Researcher: The target is a MarR family DNA-binding transcriptional regulator from Carnobacteriaceae.

Target sequence: MREFQDYVCFSLQAANHQVKKSIAAKMTEISDDQNNMMQSRIIGFIHSRQDKDIFQKDIEELLKIRRSTATGMLNTLEKKGLLERQPVSHDARLKKLVITPKGIEFSKKAVECIQSVERKVRSGLSEEELETFFNVLSKIRKNIEDME

Starting minibinder: SLIDMLRIHLGDEFKEVAKKALEKLASGNKEIADKIIREARNLLKNIYFDGSQEEINESAKELKDFVLQ

Modeller: All structures and binding outcomes here come from assessing predicted interfaces, with nothing measured.

Researcher: What happens with Asn46Gln and Asp50Gln in the binder?

Modeller: The variant scores below the starting design, which remains the running best. Binder Asn46, in helix 3, only grazes target Arg41, while Asp50, in the following loop, forms a salt bridge with target Lys20. A neutral glutamine cannot keep that charge pairing, which may matter, but the variant has no reliable placement and the two substitutions cannot be separated.

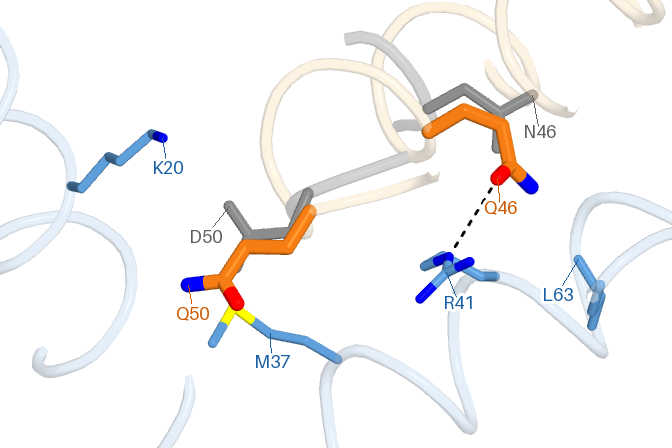
Asp50Gln and Asn46Gln near target Lys20 and Arg41, with old side chains gray, new ones orange and target residues blue. These views use one predicted model apiece and draw its polar contacts as dashes; the text goes by what most predictions agree on, which may be fewer bonds.

Researcher: How does His9Asn, in helix 1, compare?

Modeller: Predicted affinity increases, and this becomes the running best. Binder His9 makes a backbone hydrogen bond to target Arg141, whereas the smaller asparagine hardly reaches that residue. The contacts do not explain the gain.

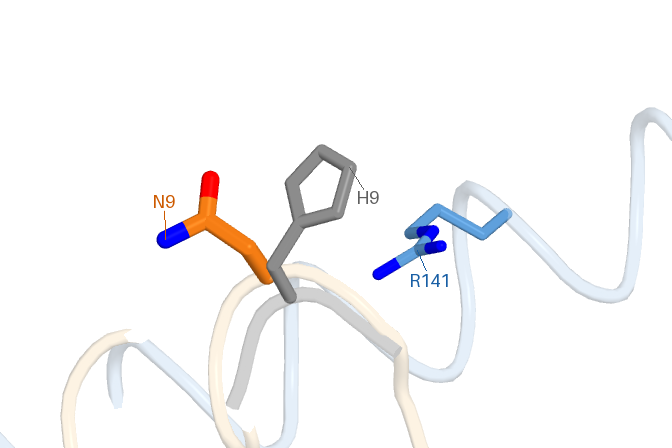
His9Asn beside target Arg141.

Researcher: What about Arg38Lys in helix 3 with Glu62Ala in helix 4?

Modeller: That pair is predicted to bind worse, so it is dropped. Binder Lys38 keeps the arginine's packing and hydrogen bond at target His47, but no longer contacts Gln50 or Asp51. Alanine at binder position 62 gives up the glutamate's packing and salt bridge with target Arg49. Both side chains are shorter, and either loss of reach could contribute.

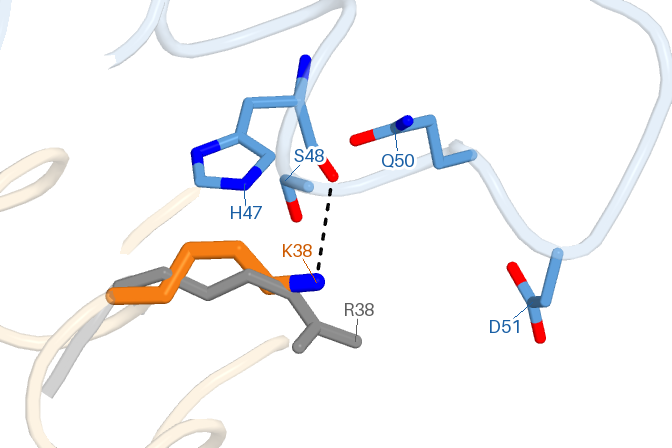
Arg38Lys with target His47, Ser48, Gln50 and Asp51.

Researcher: And Gly51Asp, in the loop after helix 3?

Modeller: It scores far below the running best and is discarded. Binder Gly51 makes only glancing contact with target Arg41, and the variant cannot be placed with confidence. Glycine allows backbone angles that other residues resist, so it may shape the loop that presents binder Phe49 and Asp50 to the target.

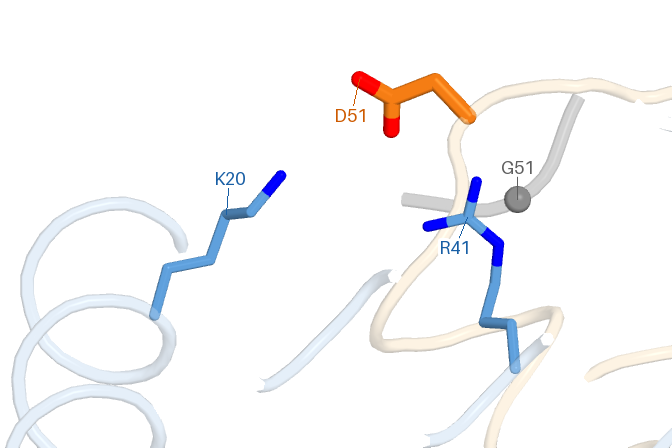
Gly51Asp laid onto the earlier design's pose, near target Lys20 and Arg41.

Researcher: What comes of Leu10Tyr with Glu39Met?

Modeller: Predicted affinity is about the same, and the running best stands. Binder Leu10, in a loop, just brushes target Arg141, and tyrosine finds no lasting contact. In helix 3, Met39 loses the glutamate's hydrogen bond and packing with target Ser48. Binder Asn42 and Glu62 gain hydrogen bonds to that serine, which may compensate.

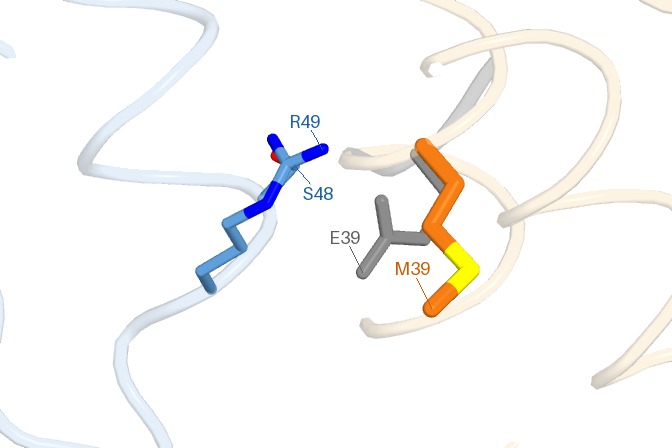
Glu39Met beside target Ser48 and Arg49.

Researcher: How does Glu55Asp in helix 4 fare?

Modeller: It is predicted to bind worse and is not kept. Binder Asp55 still forms the salt bridge with target Arg41, but loses the glutamate's packing against target Leu62 and Leu63. Binder Phe49 also loses its backbone hydrogen bond to that arginine. Since the charge is unchanged, glutamate's extra carbon seems to matter, letting one side chain serve both a charged and a nonpolar surface.

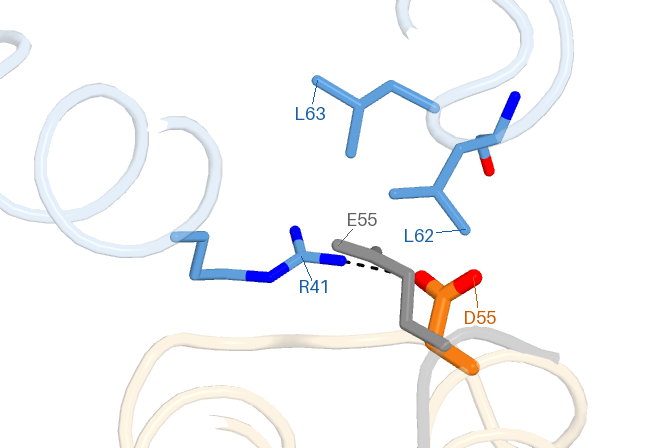
Glu55Asp with target Arg41, Leu62 and Leu63.

Researcher: What do Ile3Leu and Ile8Phe do in helix 1?

Modeller: The variant scores level with the running best, so neither is adopted. Binder position 3 has no consistent target contact with either residue. Binder Phe8 rests against target Phe134 as the isoleucine does, and the larger ring brings no evident benefit. The salt bridges from binder Lys35 and Arg38 to target Asp51 disappear, apparently at little cost.

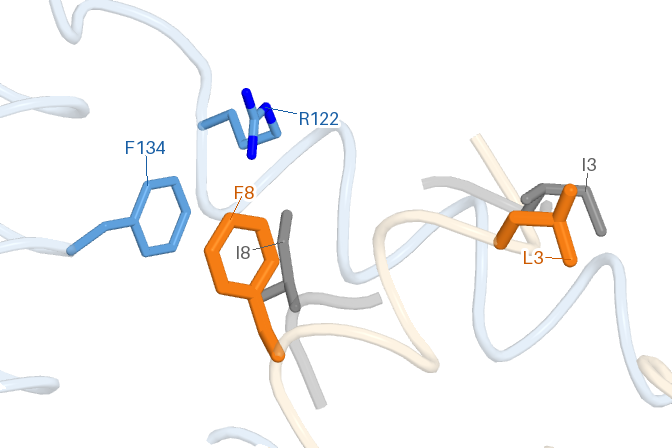
Ile8Phe and Ile3Leu with target Arg122 and Phe134.

Researcher: What about Arg38His?

Modeller: Predicted affinity decreases, and the arginine stays. Binder His38 packs and hydrogen-bonds with target His47 and Ser48, but loses the contacts with Gln50 and Asp51 in the adjoining target loop. Histidine is shorter and mostly uncharged. As with lysine, the inference is that it cannot span this patch the way arginine does.

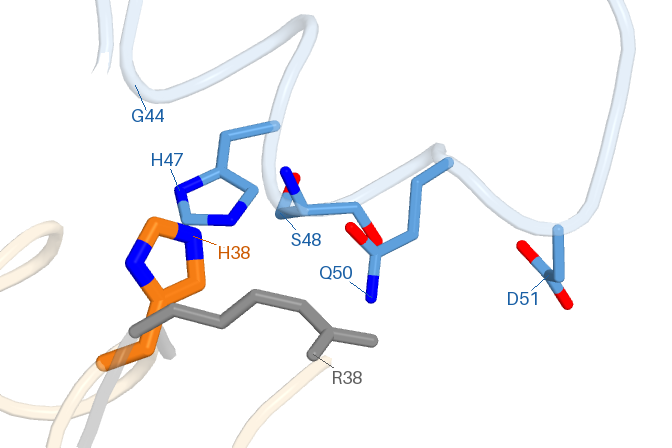
Arg38His with target His47, Ser48, Gln50 and Asp51.

Researcher: And Lys45Tyr in helix 3 with Glu54Ala in helix 4?

Modeller: This variant is predicted to bind far worse and is set aside. Binder Lys45 lies against target Ser40 and Val111, with hydrogen bonds to the Ser40 backbone and Ser107. Binder Glu54 pairs with target Lys64 in the starting design. No dependable pose emerges for the variant. A rigid ring may crowd the lysine's space, though removing the acid could also be responsible.

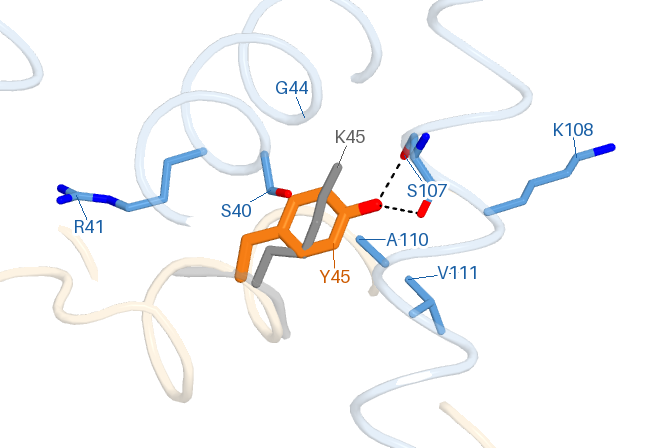
Lys45Tyr among target Ser40, Ser107, Ala110 and Val111.

Researcher: How does Ile8Val compare?

Modeller: Predicted affinity is essentially unchanged, so the running best holds. Binder Val8 is one carbon smaller than isoleucine yet still sits against target Phe134. Together with the phenylalanine variant, this suggests that size matters little here.

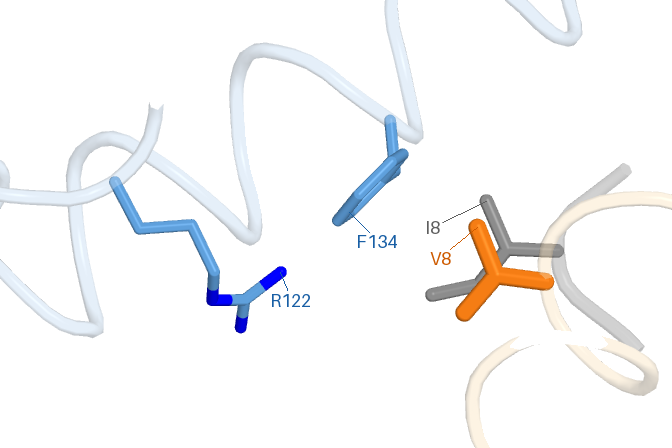
Ile8Val near target Arg122 and Phe134.

Researcher: What happens with Glu39Thr and Glu62Asp?

Modeller: They score about even with the running best and are not carried forward. Binder Thr39 largely lets go of target Ser48, while binder Arg38 and Asn42 gain hydrogen bonds there. Binder Asp62 stops packing on target Arg49 but keeps the salt bridge. A shorter acid therefore seems tolerable at position 62, unlike at 55.

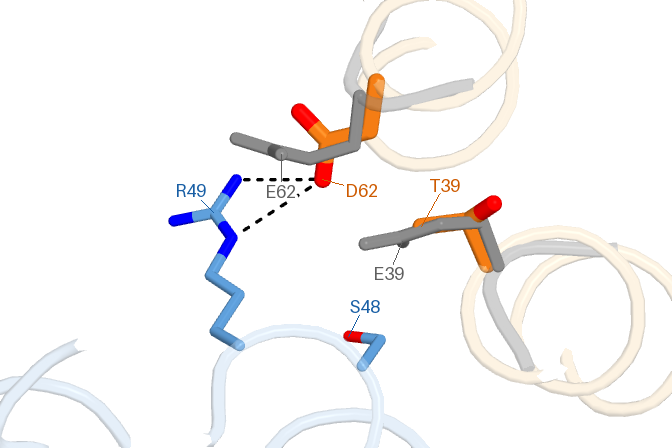
Glu62Asp and Glu39Thr beside target Ser48 and Arg49.

Researcher: What about Glu39Pro and Arg41Tyr, both in helix 3?

Modeller: Predicted affinity decreases sharply, and both are dropped. In the running best, binder Glu39 contacts target Ser48 and binder Arg41 lies along target Lys108 and Val111. The variant's position on the target is uncertain. Proline lacks the backbone hydrogen that a helix needs, so it may distort the main binding helix, but the tyrosine's share is unknown.

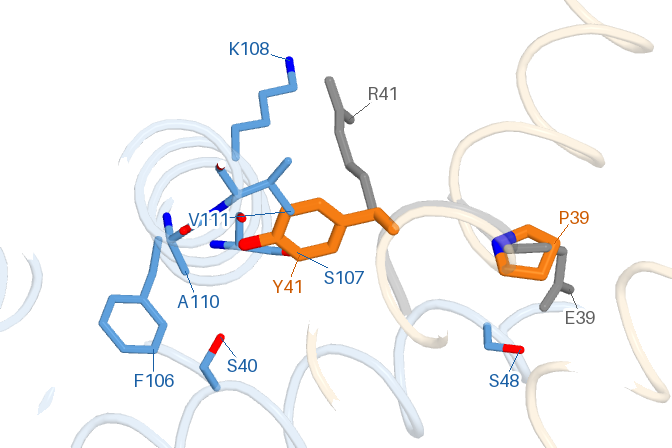
Arg41Tyr and Glu39Pro laid onto the earlier design's pose, near target Ser48, Lys108 and Val111.

Researcher: How do Arg38Glu and Glu58Lys fare?

Modeller: They score below the running best, which stays as it is. Binder Glu38 contacts target His47 and Ser48, but loses Gln50 and the salt bridge to Asp51. In helix 4, Lys58 replaces a salt bridge to target Arg49 with no stable contact. Each reversal puts a charge near a like charge on the target, so either could be unfavorable.

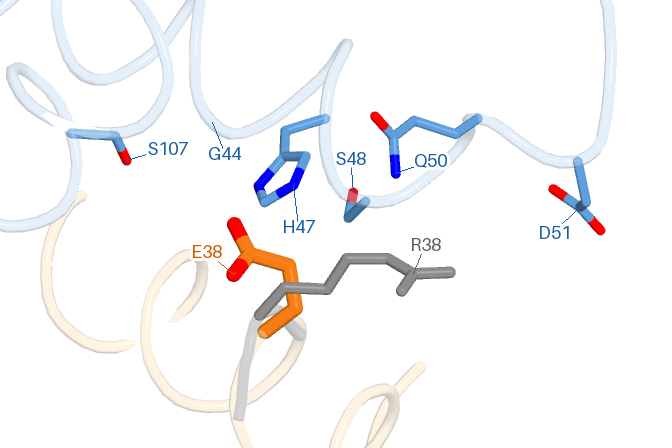
Arg38Glu with target His47, Ser48, Gln50 and Asp51.

Researcher: And Ile8Asn with Arg41Glu?

Modeller: The pair is predicted to bind better and becomes the running best. Binder Asn8, though polar, still lies against target Phe134. Binder Glu41 keeps the packing on target Val111 but not on Lys108. Removing a positive charge from beside that lysine plausibly helps, although no salt bridge to it appears in this variant. Position 8 has been tolerant, which points toward Glu41 without isolating it.

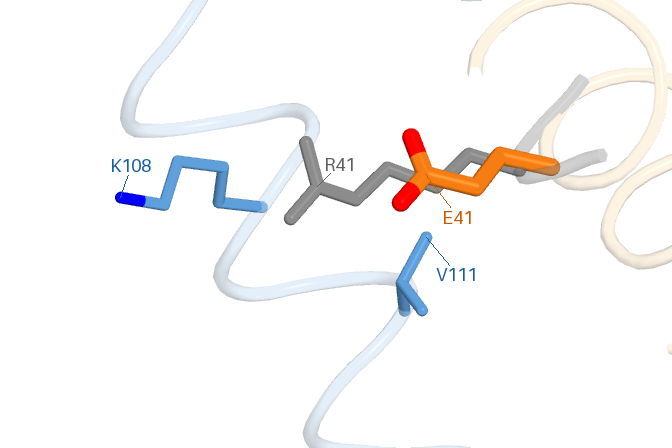
Arg41Glu beside target Lys108 and Val111.

Researcher: What comes of Glu55Gln and Glu58Pro in helix 4?

Modeller: The variant scores far below the running best and is not retained. Binder Glu55 pairs with target Arg41 and packs on Leu62, while binder Glu58 pairs with target Arg49. The substitutions remove both charges and put a proline in the helix. Any of these effects could contribute, and there is no trustworthy pose to distinguish them.

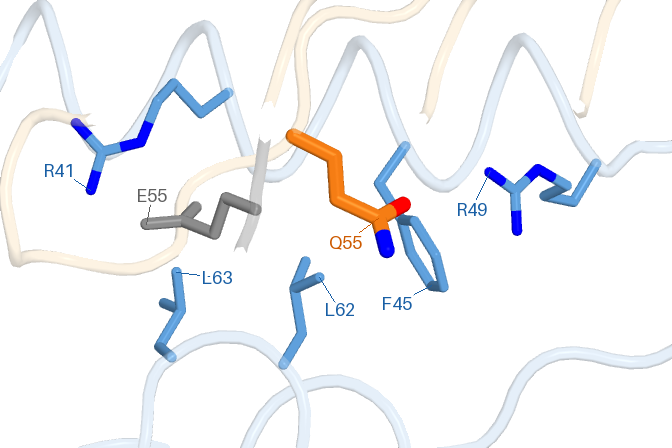
Glu55Gln laid onto the earlier design's pose, near target Arg41, Arg49 and Leu62.

Researcher: What do Asn42Tyr and Lys45Leu do in helix 3?

Modeller: Predicted affinity increases, making this the running best. Binder Tyr42 gives up the asparagine's hydrogen bonds but packs across target Gly44, Phe45 and Ser48, where the glycine presumably leaves room for a ring. Binder Leu45 trades the lysine's hydrogen bonds with target Ser107 for packing on Ser40, Ala110 and Val111. Binder Glu41 also gains a salt bridge to target Lys108. Nonpolar packing appears to suit these surfaces, though the two substitutions share the credit.

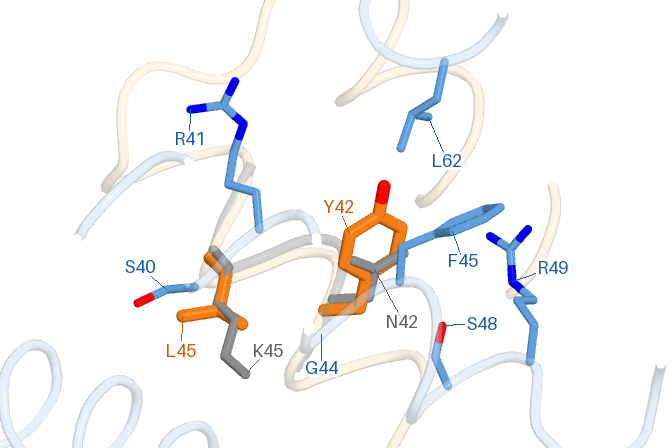
Lys45Leu and Asn42Tyr with target Ser40, Gly44, Phe45 and Ser48.

Researcher: How about Leu44Met and Asn46Asp, in the same helix?

Modeller: They are predicted to bind worse, so neither is kept. Binder Met44 loses most of the leucine's packing on target Ile114. Binder Asp46 gains a salt bridge to target Arg41, but binder Glu39 and Glu58 lose packing and a salt bridge, respectively, at target Arg49. The new charge pair apparently does not offset those losses.

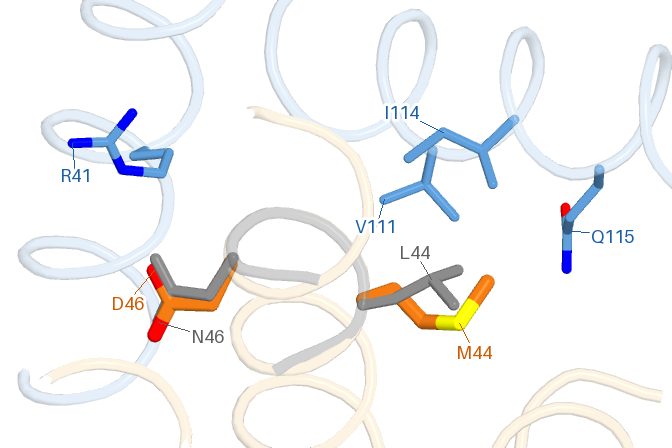
Leu44Met and Asn46Asp near target Arg41, Val111 and Ile114.

Researcher: Which design is best overall?

Modeller: The one carrying Ile8Asn, His9Asn, Arg41Glu, Asn42Tyr and Lys45Leu. It is predicted to bind far better than the starting design, and its interface is modelled with confidence.

Final sequence: SLIDMLRNNLGDEFKEVAKKALEKLASGNKEIADKIIREAEYLLLNIYFDGSQEEINESAKELKDFVLQ

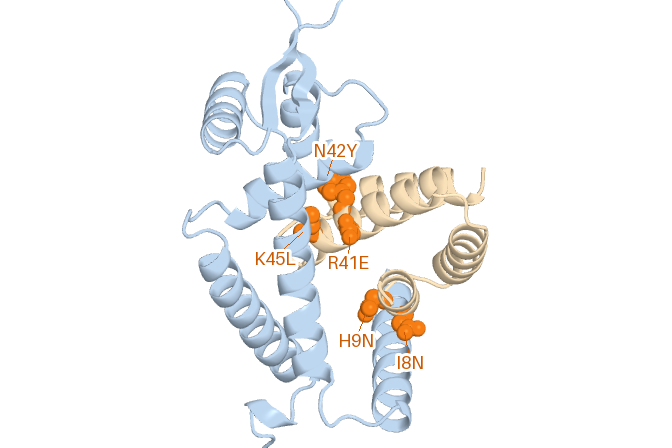
The final complex, with the target pale blue, the binder pale orange and side chains that differ from the start as orange spheres.

Researcher: What does this target want from a binder?

Modeller: The predictions favor a nonpolar core on helix 3 and the following loop. Binder Phe49 sits among target Ile23, Met27, Met37, Ala110 and Ile114, with binder Tyr48 alongside, though neither is varied here. Leucines at binder positions 44 and 45 cover target Ile114, Ala110 and Val111, and tyrosine at 42 lies over target Gly44 and Phe45.

Around that core, they favor arginine at binder position 38, reaching target His47 and Gln50, and acids facing the target's basic residues: Glu41 toward Lys108, Asp50 toward Lys20, Glu55 toward Arg41, and Glu58 and Glu62 toward Arg49. Binder position 8 is permissive, position 39 accepts methionine or threonine, and position 9 prefers asparagine to histidine for no clear reason.

The clearest things to avoid are shortening binder Arg38 or Glu55 and replacing Gly51 with aspartate. On the weaker evidence of paired substitutions, the predictions also disfavor prolines in helices 3 and 4, tyrosine at binder position 45, changes to Asn46, and removing or reversing the helix 4 charges that face the target's arginines.